# A nanobody against a TetR family regulator

The target was a TetR family transcriptional regulator from Actinomycetes.

Target sequence: MRIDAAQRIQKENRVRAAMDRLLRGEIPPGGGCDIKTLAREAGVDRTAFYGNRPCAHLRTEFEQRVQQLQDAGQTPDPKTAQIERLKSEIDKLRNRLNQANSTVEELSDFRTQALARLAAQHEEILRLRATPDPNTNIARLPPTRQKTIGPC

Starting nanobody, numbered sequentially along the chain: QVQLVESGGGLVQTGGSLRLSCAASGRDSDFDLTGWFRQAPGKEREFVSSISRAGSTTFYANSVKGRFTISRDNAKNTVYLQMNSLKAEDTAVYYCAADDSFSLYSRRQEAYDYWGQGTQVTVSS

Modelled complex:
């Protein structure tokens, strides 16, 4: 398919538009003026900004514009930066919690299966012990034949 | 599990040089932003320098420009701070800091999720 040049231009336009918004302080909820938010706002995979990928030059442009703003003393309010970083930390902790909960579910499933196997093994042990041993024939006893001694 | 380990601190005379190293290890240790902060006794932690993943974008506090140079070796996943022309006011605990996303607030400690335990640098007259 021969539309990849048009798709690349559209992607670059989205990235540049998002970059412009972020650098003038238009930060979405839960975001910051950073590469992670840039990728999310532009609808591109974050890995596109690294290596020989199509958006690597746009990451370099973003970094250079950030440096220019910092050198000129034109960075936004530090409280806003702290709020956005705390929101990002909350998201990271939520993801870790979700992974921990999944691990607990896996361990609970393992525990349930292990208990069922132990219960089945216990039942089999009881069954085998209840089966009379043919070799437990009792020595010939008194003339009374009240007891059947035999193999089970 | 991410770990940052600083090394290269010590005692040096005024005008001397030291090179600090920050080695990153663990899963997801390809950080977008790595830098150095320092804290002298009784003072707030302050920004020293930071560097982007590609190494092409660097930041320096005004008090260290021209004396300190930040660099990185991505093959070793290590960031270096070359400190020349050291002064008594450079005496502090130096902390390596890193984050998985390059940001406009790279001079602020709030932009960094990961921190080392610190290495002492003492500059004597």
């Amino acid at each position: 398919m021969r539309i990849d040049a048009a798709q690349r231009i559209q992607k670059e336009n989205r990235v540049r538009a998002a970059m412009d918004r972020l650098l003038r302080g238009e930060i979405p909820p839960g975001g910051g003026c950073d590469i992670k938010t840039l990728a999310r706002e532009a609808g591109v995979d974050r890995t596109a900004f690294y290596g020989n990928r199509p958006c690597a030059h746009l990451r370099t442009e973003f970094e250079q514009r950030v440096q220019q703003l910092q050198d000129a003393g034109q960075t936004p309010d530090p409280k806003t930066a702290q709020i956005e970083r705390l929101k990002s930390e909350i998201d990271k902790l939520r993801n870790r919690l979700n992974q921990a909960n999944s691990t607990v579910e896996e361990l609970s499933d393992f525990r349930t299966q292990a208990l069922a196997r132990l219960a089945a093994q216990h039942e089999e042990i009881l069954r085998l012990r209840a089966t009379p041993d043919p070799n437990t024939n009792i020595a010939r006893l008194p003339p009374t034949r009240q007891k059947t001694i035999g193999p089970c | 599990q991410v770990q940052l380990v600083e090394s290269g601190g010590g005692l040096v005379q005024t005008g001397g040089s030291l090179r600090l190293s920050c080695a990153a290890s663990g899963r997801d240790s390809d950080f977008d932003l790595t830098g150095w902060f320092r804290q002298a006794p009784g003072k707030e932690r302050e920004f020293v320098s930071s560097i982007s993943r590609a190494g092409s974008t660097t930041f320096y506090a005004n008090s260290v420009k021209g004396r300190f140079t930040i660099s990185r070796d991505n093959a070793k996943n290590t960031v270096y701070l070359q400190m020349n022309s050291l002064k008594a006011e450079d005496t502090a605990v130096y902390y390596c800091a890193a984050d998985d996303s390059f940001s406009l607030y790279s001079r602020r400690q709030e932009a960094y999720d990961y921190w080392g335990q610190g290495t002492q640098v003492t500059v004597s007259s």

All structures and binding effects here are computed estimates and would need confirming by experiment.

## Contacts from CDR3 and CDR1

The first step put phenylalanine in place of Tyr105 and lysine in place of Arg107 in the binder's CDR3. Following these mutations, it was predicted to bind far less tightly than the starting design, which remained the reference, or best design so far. Tyr105 had rested against the target's Pro76 and Ala81, while Arg107 had hydrogen-bonded to Gln70 and formed a salt bridge with Asp71. The variant had no reliable docking position, and either mutation could have been responsible.

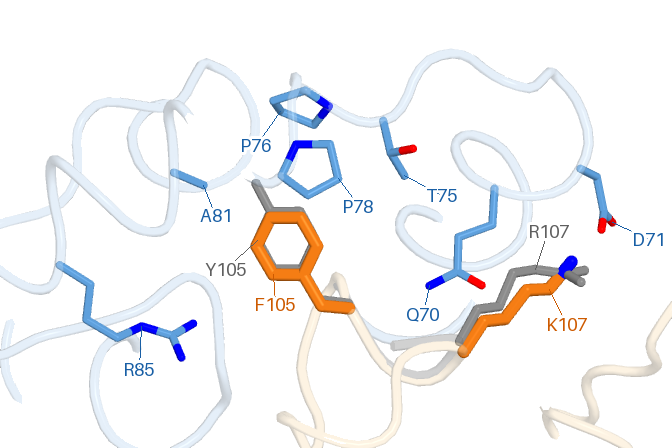
Phe105 and Lys107 near the target's Gln70, Asp71 and Pro76, with old side chains gray, new ones orange and target residues blue. Only one of the repeated predictions is pictured each time, with dashes for its possible hydrogen bonds; only those that persist from model to model count as bonds in the text.

With lysine in place of Asp32 in CDR1, the complex was expected to be far less stable. The aspartate had paired with the target's Arg46 and hydrogen-bonded to Tyr50. Reversing its charge probably turned attraction to Arg46 into repulsion, and no convincing complex emerged.

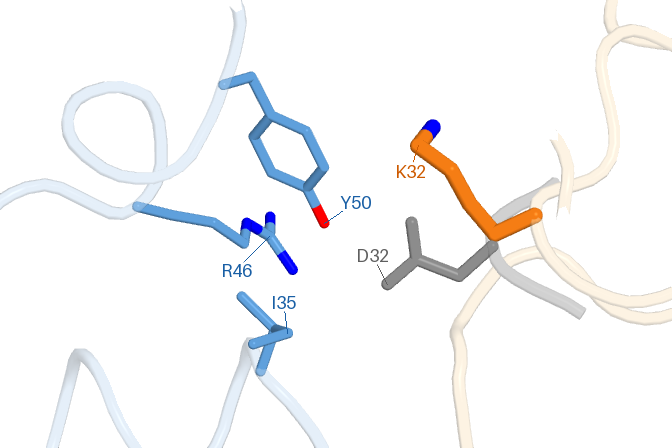
Lysine in place of Asp32, beside the target's Arg46 and Tyr50.

Predicted binding with histidine in place of Ser103 in CDR3 trailed far behind that of the reference. The small serine had sat against the target's Asp34. The variant could not be placed reliably, perhaps because a ring needed more room than this site offered.

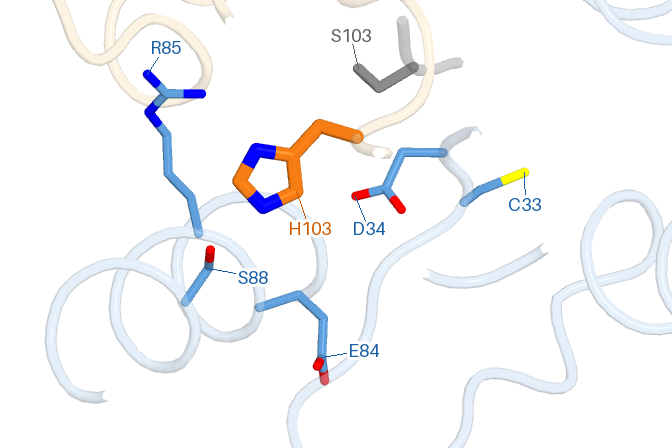
Histidine in place of Ser103, overlaid on the reference pose near the target's Cys33 and Asp34.

## CDR2 and further along CDR3

Given tyrosine in place of Ser56 in CDR2 and phenylalanine in place of Tyr112 in CDR3, the binder was predicted to bind less tightly. Ser56 had grazed the target's Glu63, and the tyrosine only brushed Thr60. Neither residue at 112 made steady contact, so the contacts did not explain the decline.

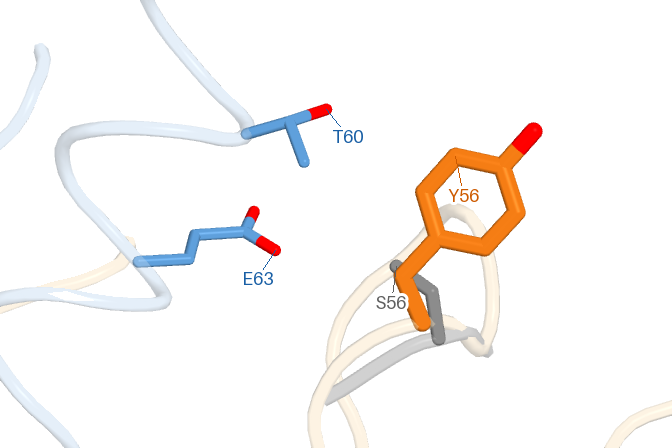
Tyrosine in place of Ser56, near the target's Thr60 and Glu63.

Once the binder acquired glycine in place of Ser52 in CDR2 and tyrosine in place of Leu104 in CDR3, the modelled complex was far less stable. Ser52 had hydrogen-bonded to the target's Glu63. Leu104 had nestled among Cys33, Val66, Leu69, Thr75 and Pro76, its backbone bonding to Cys33 and Gln70. Crowding by tyrosine or loss of the serine hydroxyl might explain why no dependable pose remained.

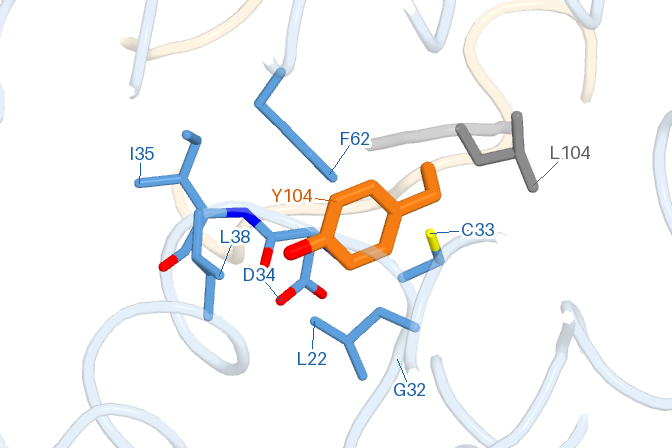
Tyrosine in place of Leu104, overlaid on the reference pose near the target's Cys33, Ile35 and Phe62.

Computed binding with glycine in place of Arg108 in CDR3 fell far short of the reference, and the binder's placement became uncertain. The arginine had leaned on the target's Pro78, a modest contact for so large an effect. Glycine's backbone freedom may have unsettled the loop.

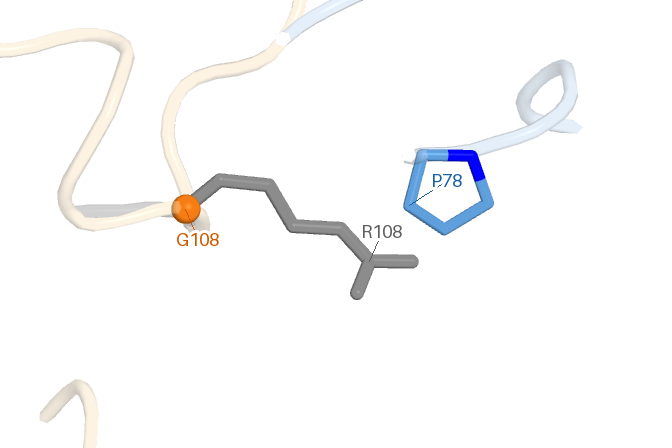
Glycine in place of Arg108, overlaid on the reference pose beside the target's Pro78.

After receiving serine in place of Asp99 and arginine in place of Ser103, both in CDR3, the binder was expected to bind far less tightly. Asp99 had only skimmed the target's Arg85. Although arginine might have paired with the target's Asp34, no credible pose appeared. This again suggested limited room at 103, though the mutation at 99 could have contributed. The starting design was still the reference.

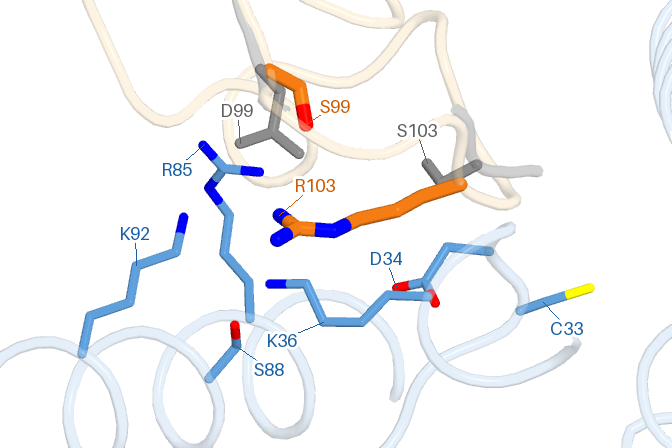
Arg103 and Ser99, overlaid on the reference pose near the target's Asp34, Lys36 and Arg85.

## Around the target's Asp34, Glu63 and Pro78

With asparagine in place of Ser101 in CDR3, the predicted complex was more stable, and this variant became the reference. Like serine, asparagine lay against the target's Asp34 and Lys36 and hydrogen-bonded to the backbone of Ile35 and Lys36. It also added a hydrogen bond to Asp34, plausibly because its amide reached further. Elsewhere, the binder's Phe102 gained packing against Ile35, and its framework Lys65 formed a salt bridge with the target's Asp71.

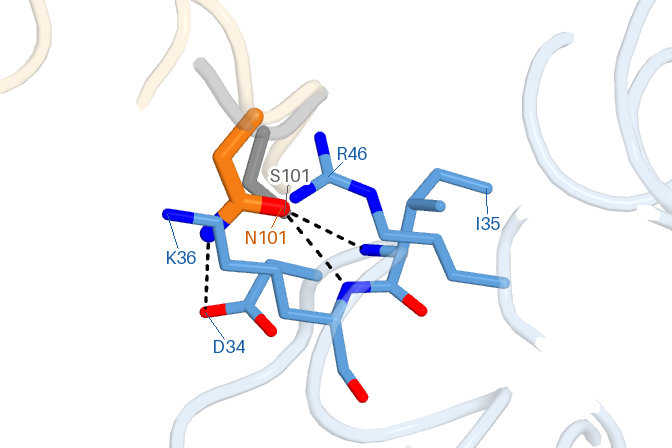
Asparagine in place of Ser101, beside the target's Asp34, Ile35 and Lys36.

The next step combined aspartate in place of Ala54 and valine in place of Thr57 in CDR2 with valine in place of Ser106 and alanine in place of Gln109 in CDR3. Predicted binding surpassed that of the reference, and all four were carried forward.

Val57 gave up threonine's hydrogen bond to the target's Glu63 but packed along the helix at Glu63, Gln64 and Gln67. Val106 lost serine's hydrogen bond to Gln70, Asp54 brought a like charge near Glu63, and position 109 remained out of steady contact. The binder also lost Ser52's hydrogen bond and the newly gained Lys65 and Phe102 contacts. Broader nonpolar packing at 57 may have helped, but the contacts explained the gain poorly, and no single mutation could be credited.

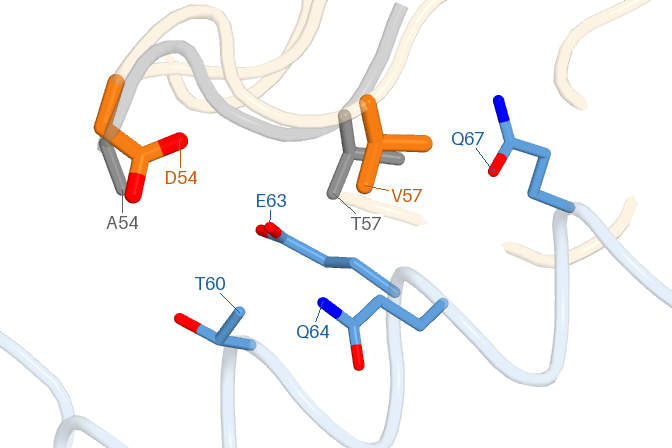
Val57 and Asp54 along the target's Thr60, Glu63, Gln64 and Gln67.

Following the introduction of alanine in place of Arg108, the binder was predicted to bind about as tightly as the reference, which was retained. Contact with the target's Pro78 disappeared at little apparent cost. This suggested that glycine's earlier effect arose from the backbone, although that step had used a different reference.

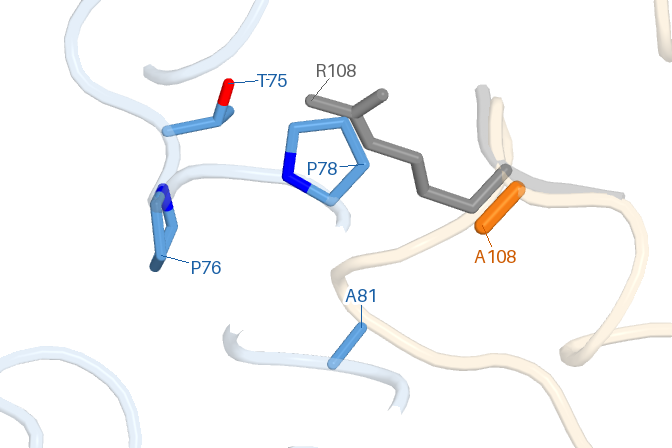
Alanine in place of Arg108, near the target's Pro76 and Pro78.

When the binder acquired threonine in place of Ser52 in CDR2 and asparagine in place of Asp99 in CDR3, the computed complex was more stable, making this the new reference. Ser52 had by then only grazed the target's Glu63, whereas threonine packed against it, perhaps through its extra methyl group. Position 99 made no steady contact before or after. The binder's Lys65 regained its salt bridge to Asp71, while its Asp100 lost one to the target's Lys36. The two mutations' contributions could not be separated.

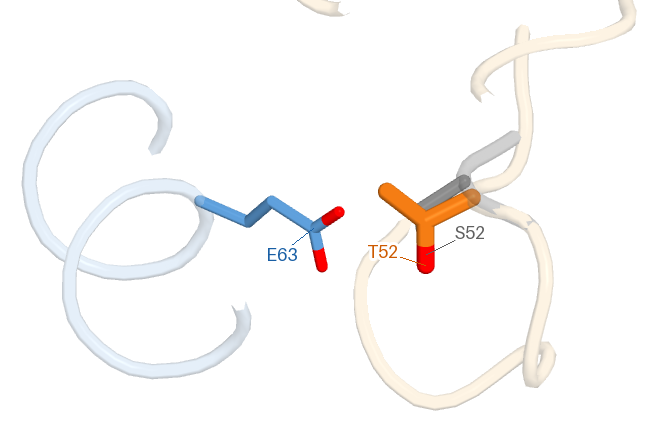
Threonine in place of Ser52, beside the target's Glu63.

## The middle of CDR3 and its surroundings

Predicted binding with tryptophan in place of Asp100 and proline in place of Val106, both in CDR3, lagged far behind the reference. Asp100 had made a backbone hydrogen bond with the target's Arg46, and Val106 had lightly touched Val66 and Gln70. Either tryptophan's bulk or proline's rigid backbone could have distorted the loop, and no trustworthy pose was found.

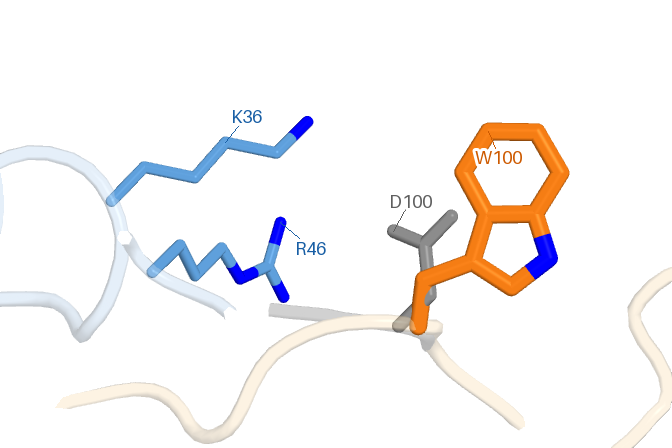
Tryptophan in place of Asp100, overlaid on the reference pose near the target's Lys36 and Arg46.

With tyrosine in place of Phe102 in CDR3, the binder was expected to bind far less tightly. Phenylalanine had packed against the target's Phe62, Glu63 and Val66 while pairing backbone to backbone with Ile35. The variant had no well-defined placement, suggesting that this largely nonpolar site could not accommodate an added hydroxyl.

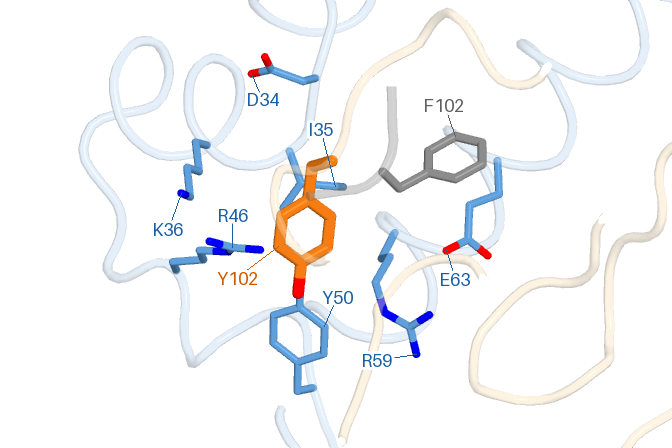
Tyrosine in place of Phe102, overlaid on the reference pose near the target's Ile35, Tyr50 and Glu63.

Given lysine in place of Arg53 and glycine in place of Ser56 in CDR2, the modelled complex was about as stable as before, and neither mutation was kept. Lysine lay against the target's Tyr50 as arginine had, while glycine lost a faint contact with Thr60. The binder's Asp54 exchanged its proximity to Glu63 for a salt bridge with the target's Arg59, without a clear net benefit.

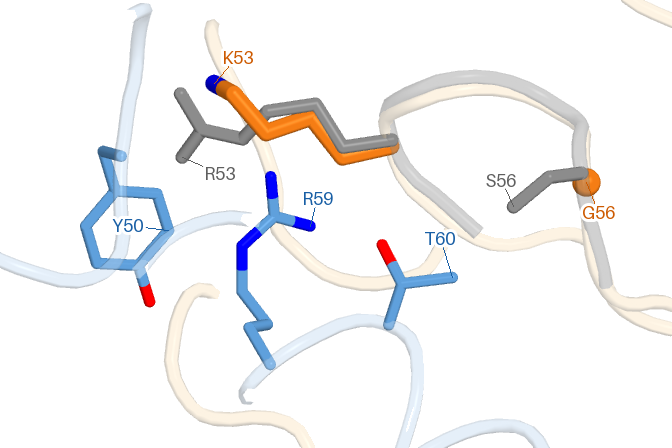
Lys53 and Gly56 near the target's Tyr50, Arg59 and Thr60.

Computed binding with valine in place of Phe102 was far weaker than that of the reference. Valine preserved the backbone bond to the target's Ile35 and contact with Glu63, but no longer reached Phe62 or Val66. The binder's Arg108 also lost a salt bridge with the target's Asp77. Together with the tyrosine result, this implied a site closely matched to phenylalanine in size and polarity.

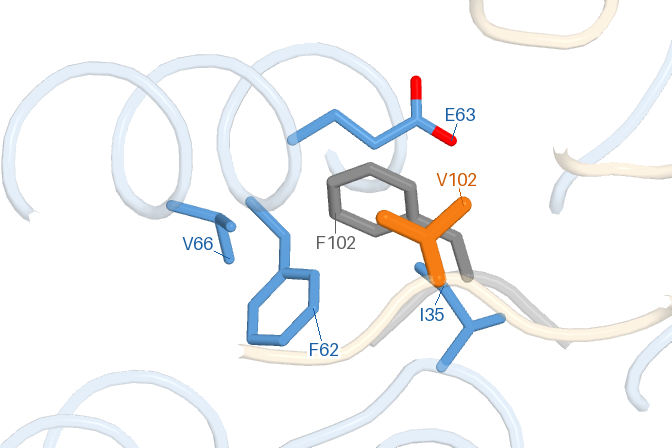
Valine in place of Phe102, near the target's Ile35, Phe62, Glu63 and Val66.

With lysine in place of Arg108, the binder was predicted to bind about as tightly as the reference, which stayed unchanged. Lysine kept neither the salt bridge with the target's Asp77 nor the packing on Pro78. As with alanine, those contacts appeared dispensable.

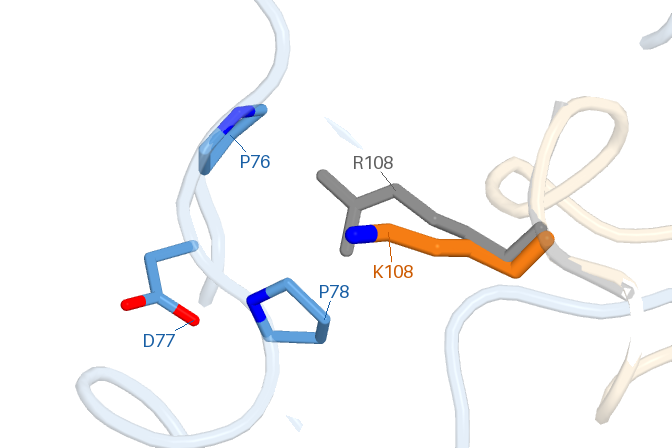
Lysine in place of Arg108, near the target's Asp77 and Pro78.

## The interface as a whole

The best design carried Thr52, Asp54, Val57, Asn99, Asn101, Val106 and Ala109. Its interface was modelled with confidence, and it was predicted to bind far better than the starting nanobody.

Final sequence: QVQLVESGGGLVQTGGSLRLSCAASGRDSDFDLTGWFRQAPGKEREFVSSITRDGSVTFYANSVKGRFTISRDNAKNTVYLQMNSLKAEDTAVYYCAANDNFSLYVRRAEAYDYWGQGTQVTVSS

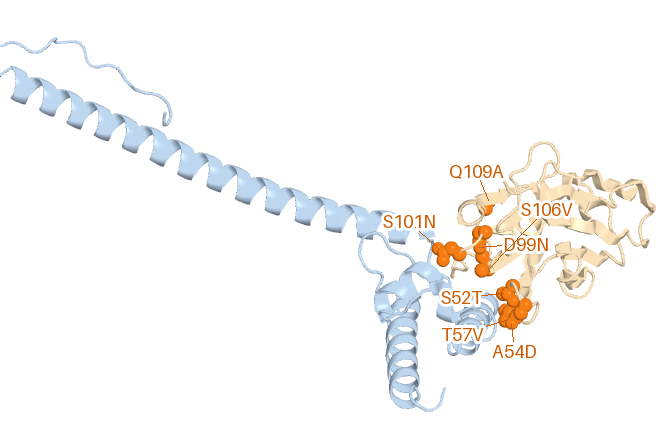
The final complex, with the target pale blue, the binder pale orange and side chains that differ from the start as orange spheres.

The predictions favored a binder anchored by CDR3 residues 101 to 104: an amide at 101 to hydrogen-bond with the target's Asp34, phenylalanine at 102 against Phe62 and Val66, and a small residue at 103. Leucine at 104, Tyr105 and Arg107 were best retained, though each was changed only alongside another mutation. In CDR1, they favored an acidic residue at 32 facing the target's Arg46. In CDR2, the preferred designs packed compact, branched side chains at 52 and 57 against the helix bearing Glu63 and Gln67, although neither was tested alone.

The predictions disfavored a positive charge at binder position 32, bulk at 103, and either a smaller or a more polar side chain at 102. Position 108 accepted arginine, lysine or alanine, but glycine was best avoided.